A tryptophan on one of the target's helices presented its broad ring at the binding site, next to a glutamate and an arginine. The target was a thiamine pyrophosphate enzyme TPP-binding domain-containing protein from Bacteria candidate phyla, and the binder was a 67-residue miniprotein. Every structure and outcome here came from computer prediction, and none was confirmed by experiment.

Target sequence: MGDAKDGLARLCQDLGPGPAQSAWDHRWRSGLSGAASPRYTAEIARLIETLRRALPDDAIVVNDQTGINYWMEWRFPVLAPRTFLYPVGSATLGYGVPAAIGAKIARPERSVICVVGDGGFMYSVNELATAVKYRLPIVFLVMNDDRFGAIKWLQETLFEGRWGEADLTNPDFPGLARAFGARGERVVGVDALGAAISQALAADGPTVLELRMTIEPPWEL

Starting binder: MTKEDKKKVQELYYEYKDATSKLLDELPEIAYDKGDNQLAKKAIKAIILAMMEVHHEVMNEILGSDD

Backbone model:
Amino acid sequence: MGDAKDGLARLCQDLGPGPAQSAWDHRWRSGLSGAASPRYTAEIARLIETLRRALPDDAIVVNDQTGINYWMEWRFPVLAPRTFLYPVGSATLGYGVPAAIGAKIARPERSVICVVGDGGFMYSVNELATAVKYRLPIVFLVMNDDRFGAIKWLQETLFEGRWGEADLTNPDFPGLARAFGARGERVVGVDALGAAISQALAADGPTVLELRMTIEPPWEL
Amino acid sequence: MTKEDKKKVQELYYEYKDATSKLLDELPEIAYDKGDNQLAKKAIKAIILAMMEVHHEVMNEILGSDD
Repeated sequence: MGDAKDGLARLCQDLGPGPAQSAWDHRWRSGLSGAASPRYTAEIARLIETLRRALPDDAIVVNDQTGINYWMEWRFPVLAPRTFLYPVGSATLGYGVPAAIGAKIARPERSVICVVGDGGFMYSVNELATAVKYRLPIVFLVMNDDRFGAIKWLQETLFEGRWGEADLTNPDFPGLARAFGARGERVVGVDALGAAISQALAADGPTVLELRMTIEPPWEL
Repeated sequence: MTKEDKKKVQELYYEYKDATSKLLDELPEIAYDKGDNQLAKKAIKAIILAMMEVHHEVMNEILGSDD
């Protein structure tokens, strides 16, 4: 017995590689093919792969405007409808936090993760109080880069270099989360991210995970 | 849409995504000289923003609706 179980192993189901998934799902499910690009670094690829592996196929991913979000549009495998949400029609910074709360309320049976830049998180951080109040086990992955990633996006998306200011000074995001009554953790490196997401999805309230990583969008060289 | 229709639309979306991804993989290598990348940056940004709109209409609206 050693392999699956009853019925299934599934392995002799086809004369080909494994169980019958549609051909389009196999590539997107099993990893990133065609990843060789000077700008699509191994570090970015590993982050996206880690995210996909840590999330159920039907998890709702809510993006805000930060560099990794545009890489995810290109490279993140979207396996079901209505599971990859981001601002449309206006490039509004601060969309992610309230949208993730709305998604979790609308679909309480689904896992929800919000991928947000440090500026976008700060823009809507007061909404974390709602997630705490209703004990919503949403994961807020805060991409803490060199403090200017969110500003570059604003310059390109909303305004010409005058939104707020250029020297955004970031607080201790895990500490800020704990001050709101949420869980907060600094994740050191992408290797630790998968386990941190899994634990946060199983918590009985919101978790803020901070990852310190600088990611330019795909069109910056 | 029937269940079969939704499956067909989803297959077409993934074919579109695959072809567009190949374009994005290859465009920087084809389109630029080494010192001036403004045209390539503009094209890559436009393609990705268009992909976001197509994803919204197909994966979130069309495939998410039901009659």

That tryptophan was target W74, and both binder helices began against it. The first also reached the target's W24, R27 and R75, while the second ran from its W219 past Y70 and Y86 to R82. Each candidate added a few swaps to the parent sequence, the best binder up to that point.

The first candidate was M51S+G64E. Binder M51 had rested against target E73, and the backbone of loop residue G64 had hydrogen-bonded to target R82. It ranked far lower, with no reliable binding pose. Serine may have been too small to replace methionine, or the loop may have needed glycine's flexibility.

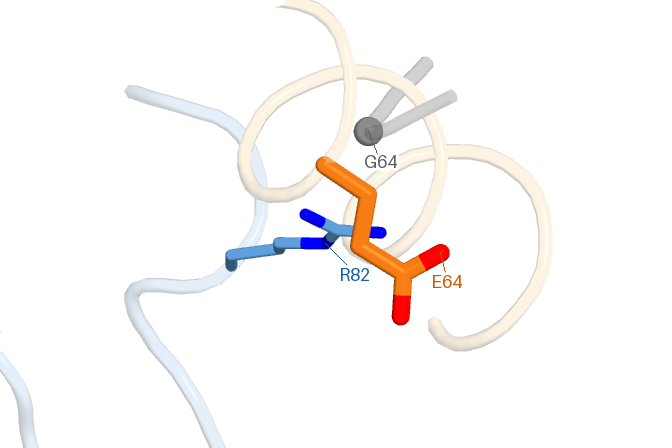
G64E laid onto the parent's pose near target R82, with the old side chain gray, the new one orange and target residues blue. The close-ups each come from a single predicted structure, whose polar contacts are dashed; a bond that most other predictions lack is treated as absent in the text.

In L24D+K41R, the leucine had lain against target W74, while the lysine had touched target W219 and formed a salt bridge with E220. By the model, this candidate was much less likely to bind, and its placement was uncertain. Arginine kept the positive charge, so the likelier problem was a carboxylate pressed against an aromatic face.

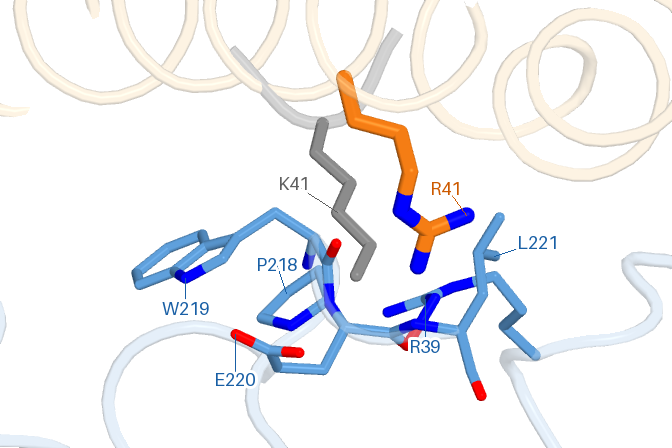
K41R laid onto the parent's pose near target W219 and E220.

Y14F+L49A trimmed a tyrosine that leaned on target W24 and a leucine that grazed target Y70. The pair was expected to hurt. F14 still met W24, A49 made no lasting contact, and the binder shifted. Losing the leucine's bulk may have loosened the fit, though the missing hydroxyl could also have mattered.

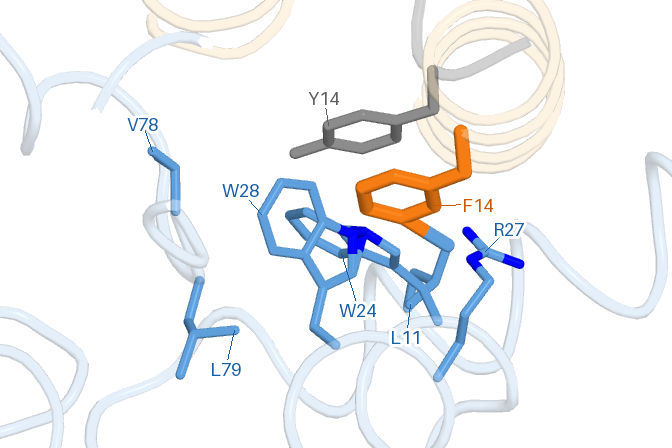
Y14F with target W24, R27, W28 and V78.

Next came Q10K+E11P, where Q10 had only brushed target W24 and E11 had no regular partner. The candidate ranked far below the parent sequence and could not be placed with confidence. Proline lacks the backbone NH that a helix uses for hydrogen bonding, so it may have distorted the first helix.

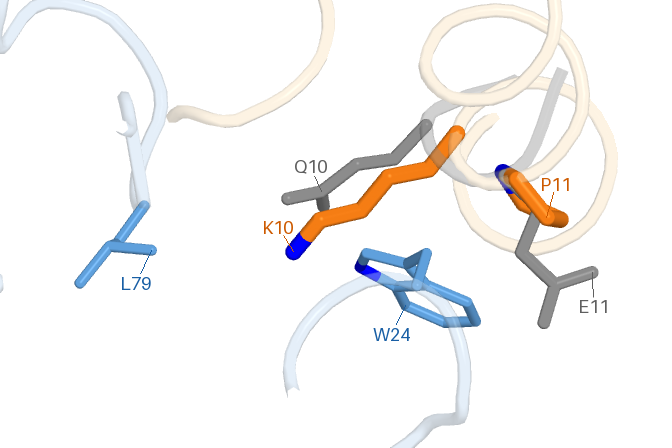
Q10K+E11P laid onto the parent's pose near target W24 and L79.

D18E+E29N+M52L changed an aspartate paired with target R27, a glutamate skimming target P38, and a methionine lying among the target's Y70, E73 and Y86. The model judged binding far less likely and offered no dependable pose. Branched leucine may have fitted poorly where flexible methionine had threaded between rings, but the swaps were not tested separately.

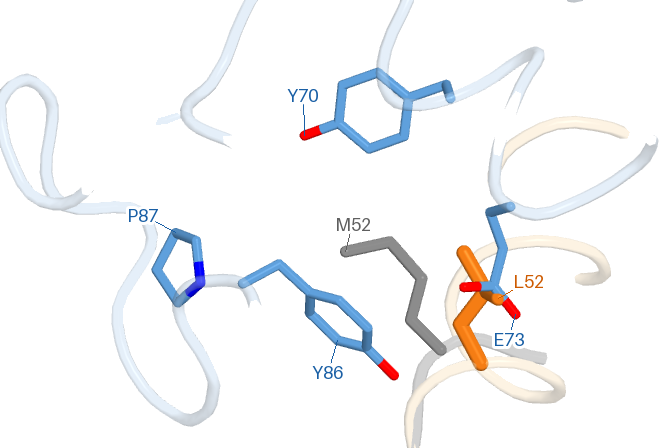
M52L laid onto the parent's pose among target Y70, E73 and Y86.

P28A+D33I altered two first-helix residues, neither in steady contact with the target. This candidate ranked higher and became the parent sequence. In a shifted pose, A28 settled against target S37 and I33 lightly touched target A36 and P38. Binder Y32 gained target P38 and R39, and binder Q10 reached target P81, although binder I44 left target P218 and W219. Removing proline plausibly let the helix lie better along this loop, though either swap could have contributed.

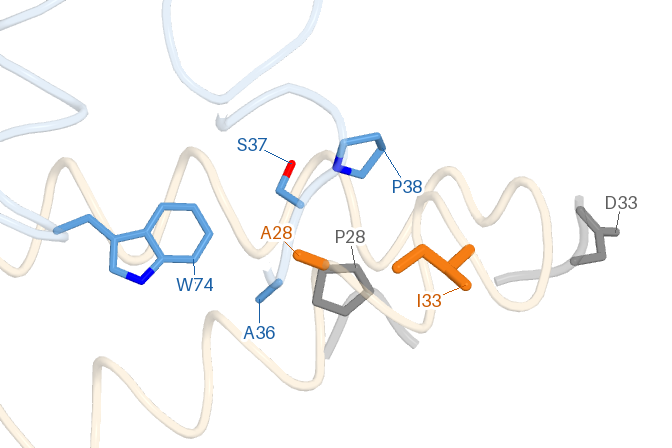
P28A+D33I, with the old binder laid onto the new pose, beside target A36, S37, P38 and W74.

In the new pose, binder Y14 touched target W24 and hydrogen-bonded to the backbone of target V78. Y14H+T20V+L23R replaced it along with two residues that had no stable contacts. The set was expected to hurt badly, and no trustworthy pose emerged. Histidine may have fallen short of tyrosine's partners with nothing to compensate, or the other swaps may have unsettled the helix.

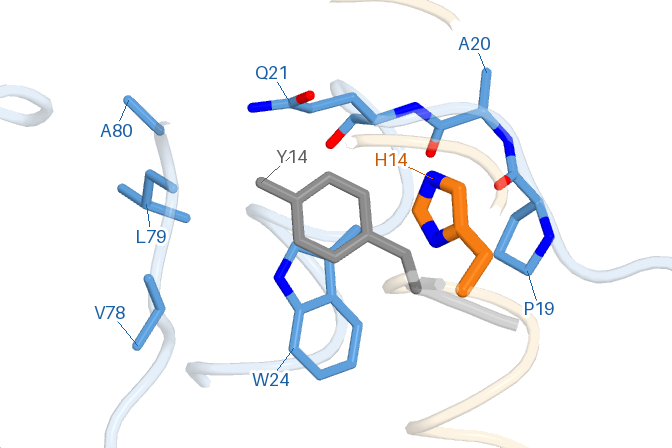
Y14H laid onto the parent's pose near target W24, V78 and L79.

D18N+D25H+I33M followed. D18 now only grazed target R27, D25 touched target A36 and formed a salt bridge with R75, and I33 brushed the nearby loop. The candidate ranked much lower, without a convincing pose. Losing the negative charge opposite R75 was a plausible cause, since the other two residues had made only faint contact.

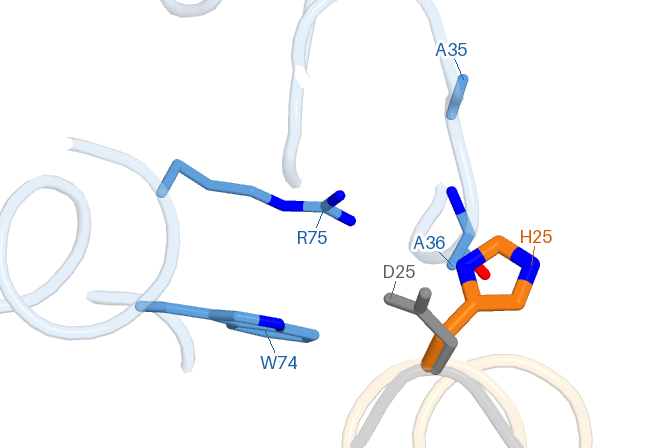
D25H laid onto the parent's pose near target A36, W74 and R75.

Y14L+A28H+Q38E changed the tyrosine at target W24 and V78, the alanine at target S37, and a glutamine with no steady partner. By the model, it was less likely to bind. L14 kept W24 but lost the hydrogen bond, while H28 bonded to S37 and reached target W74. Binder I48 lost W74, Q10 lost target P81, and E38 sat near target E220. Charge repulsion and a poorer fit may have outweighed the histidine's gains.

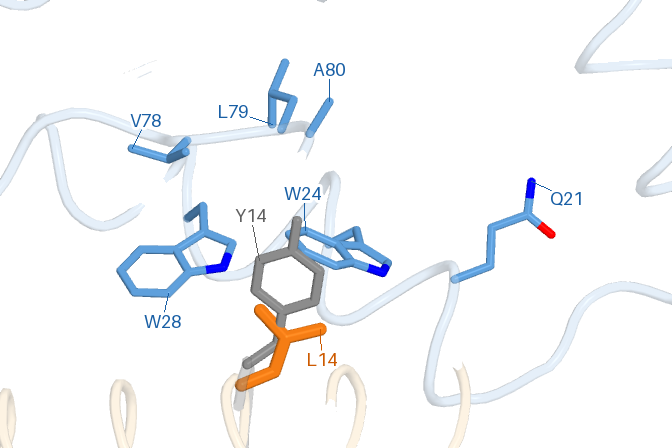
Y14L with target W24, V78 and L79.

D18Y+D25S replaced the aspartates facing target R27 and R75. It fell far down the ranking, and the model could not settle on a pose. Serine could not supply the salt bridge to R75, which may explain the drop, although a bulky tyrosine was also introduced.

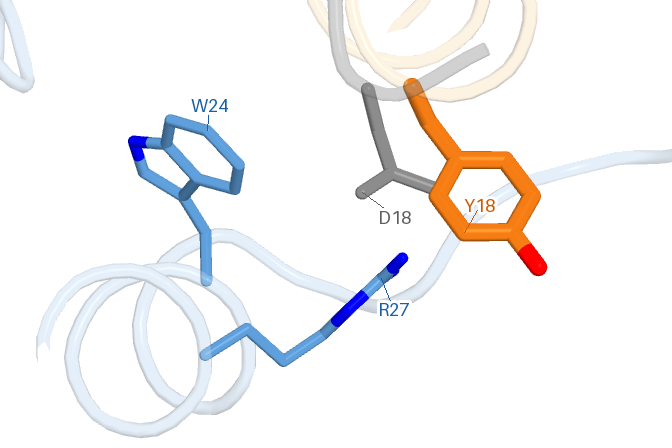
D18Y laid onto the parent's pose near target W24 and R27.

In L23W+I33Y+K41N, L23 had been free of the target, I33 had skimmed target A36 and P38, and K41 had paired with target E220. The ranking was essentially unchanged, and the parent sequence stayed. W23 found no partner, Y33 spread over target A36, S37 and P38, and N41 traded the salt bridge for a hydrogen bond to E220's backbone. Binder I48 lost target W74 and binder D36 came near the like-charged E220, so gains and losses may have cancelled.

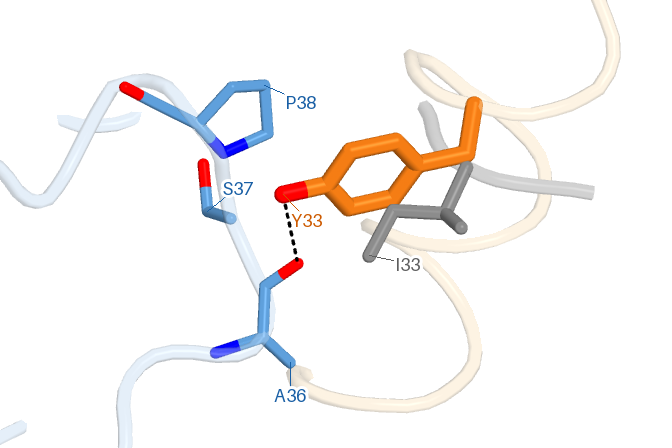
I33Y beside target A36, S37 and P38.

Y14M+I48M+A50G involved the tyrosine at target W24 and V78, an isoleucine nestled among the target's E73, W74, P218 and W219, and an alanine without target contacts. These swaps were expected to hurt considerably. M14 held only W24, M48 kept just W74 and W219, and binder K17 lost its salt bridge to E73. Isoleucine's compact shape probably filled that hollow better, and glycine may have weakened the helix.

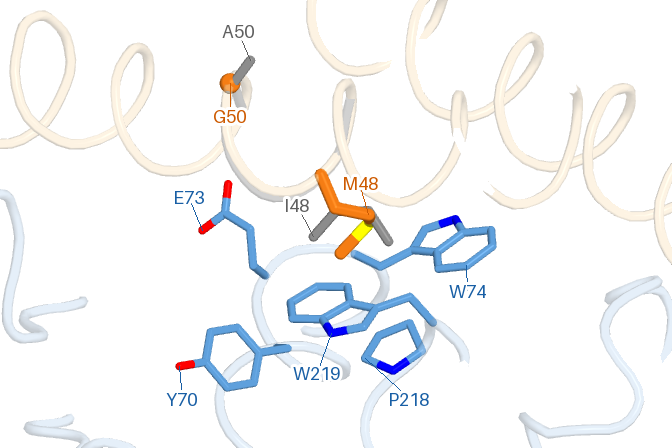
I48M+A50G, with the old binder laid onto the new pose, near target Y70, E73, W74, P218 and W219.

K42A+K45P removed two lysines, of which only K45 had a steady contact, lying along target W219. Binding became far less likely, by the model, and the pose was unresolved. Proline probably disrupted the second helix as well as removing a long side chain from the ring.

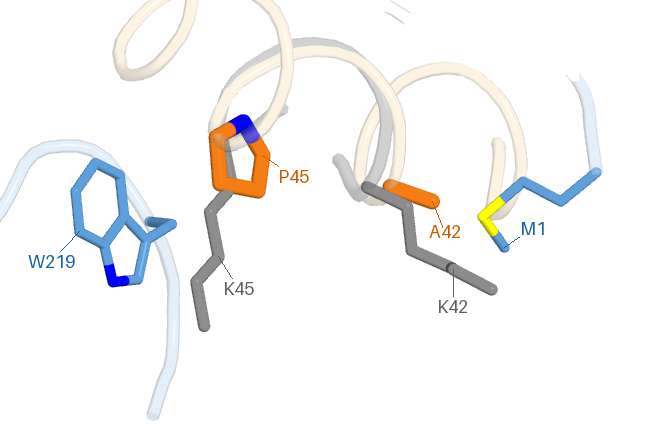
K42A+K45P laid onto the parent's pose with target M1 and W219.

With Y13F+A28S+I33D, the old residues had grazed target E73, rested on target S37, and brushed target A36 and P38, respectively. The candidate ranked lower. F13 lost contact, S28 added a hydrogen bond to S37, and D33 stayed marginal. Binder H55 moved its hydrogen bond from the backbone of target F84 to E73. As with H28, a polar bond to S37 came without an overall gain, suggesting that this spot did not need one.

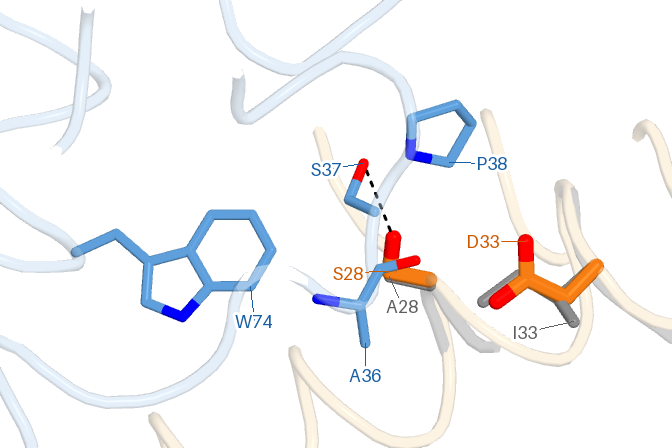
A28S+I33D beside target A36, S37, P38 and W74.

Y14S+L24F shrank the residue at target W24 and V78 and enlarged the one against target W74. The combination was expected to hurt severely, and it yielded no credible pose. Phenylalanine may have been too large for leucine's space, while serine gave up tyrosine's reach with no gain nearby.

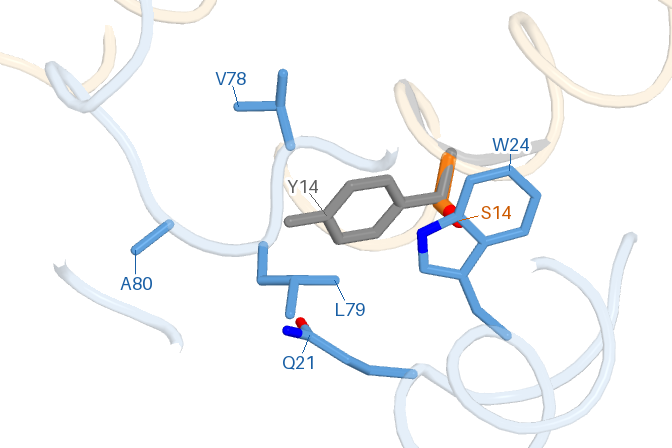
Y14S laid onto the parent's pose near target W24, V78 and L79.

Q10W+Y14N+S21T changed the glutamine on target P81, the tyrosine at target W24 and V78, and a serine just touching target W74. By the model, this candidate was more likely to bind, and it became the parent sequence. W10 covered target L79, A80 and P81, N14 had no steady contact, and T21 still only brushed W74. Binder D25 gained a hydrogen bond to W74, A28 came against that ring, and M59 met target V78. The tryptophan's broad nonpolar surface may have made the tyrosine dispensable, though no candidate isolated it.

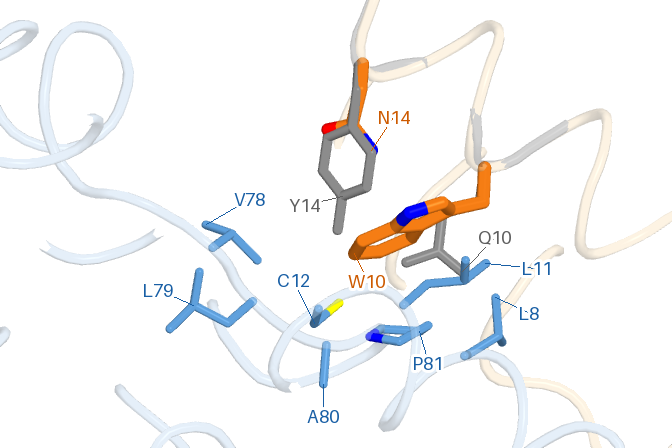
Q10W+Y14N, with the old binder laid onto the new pose, near target L11, L79, A80 and P81.

D25E+L49F+H55Q altered the aspartate bonded to target W74 and R75, the leucine on target Y70, and a histidine that lay among the target's V78, F84 and Y86 and bonded to F84's backbone. It ranked far lower. E25 kept the salt bridge but lost the W74 bond, F49 added target W219, and Q55 retained only a contact with F84. Aspartate's short reach and histidine's flat ring may both have suited this surface better.

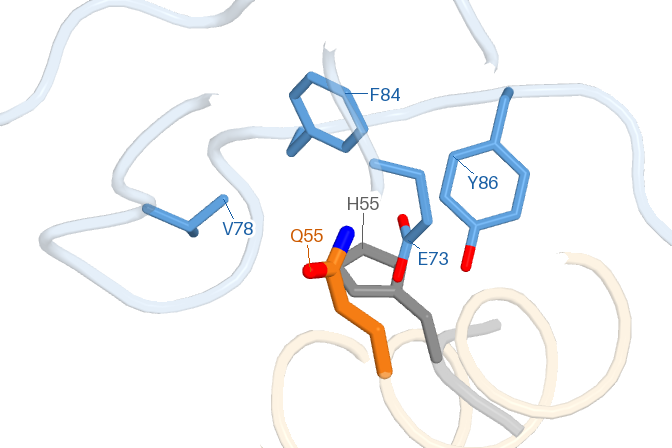
H55Q among target E73, V78, F84 and Y86.

L24I+S65N changed the leucine on target W74 and a loop serine that grazed target R82. The model made binding much less likely. Yet I24 and N65 kept those same partners, binder T21 gained firmer contact with W74, and binder Y32 bonded to the backbone of target P218. The contacts did not explain the drop.

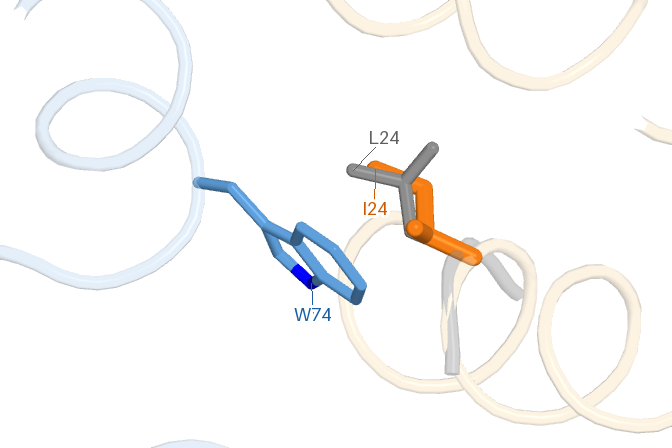
L24I, with the old binder laid onto the new pose, against target W74.

The best design carried P28A+D33I and Q10W+Y14N+S21T. It ranked far higher than the starting binder, and its interface was predicted with confidence.

Final binder: MTKEDKKKVWELYNEYKDATTKLLDELAEIAYIKGDNQLAKKAIKAIILAMMEVHHEVMNEILGSDD

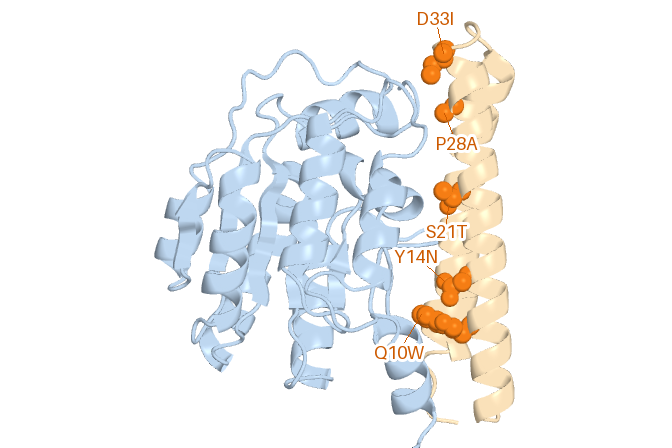
The whole final complex, with the target pale blue, the binder pale orange and side chains that differ from the start shown as orange spheres.

Since swaps always came in groups, the lessons for single positions were inferences. The predictions favored close nonpolar packing around the target's Y70, W74, Y86 and W219, supplied by binder L24, I48, L49 and M52, with K45 lying along W219. They also favored a small alanine at binder position 28, Y32 against target P38 and R39, and a large aromatic at binder position 10 over target L79 to P81. With that aromatic present, binder position 14 needed no target contact.

Among polar contacts, the predictions favored a short acid at binder position 25 for target W74 and R75, K17 opposite target E73, and H55 and N60 bonded to the backbone of target F84. The salt bridge from binder K41 appeared more negotiable. They argued against new prolines or glycines in the helices, extra negative charge near target E220, and even conservative swaps at binder positions 24, 25, 48 and 52, where shape seemed to matter as much as chemistry.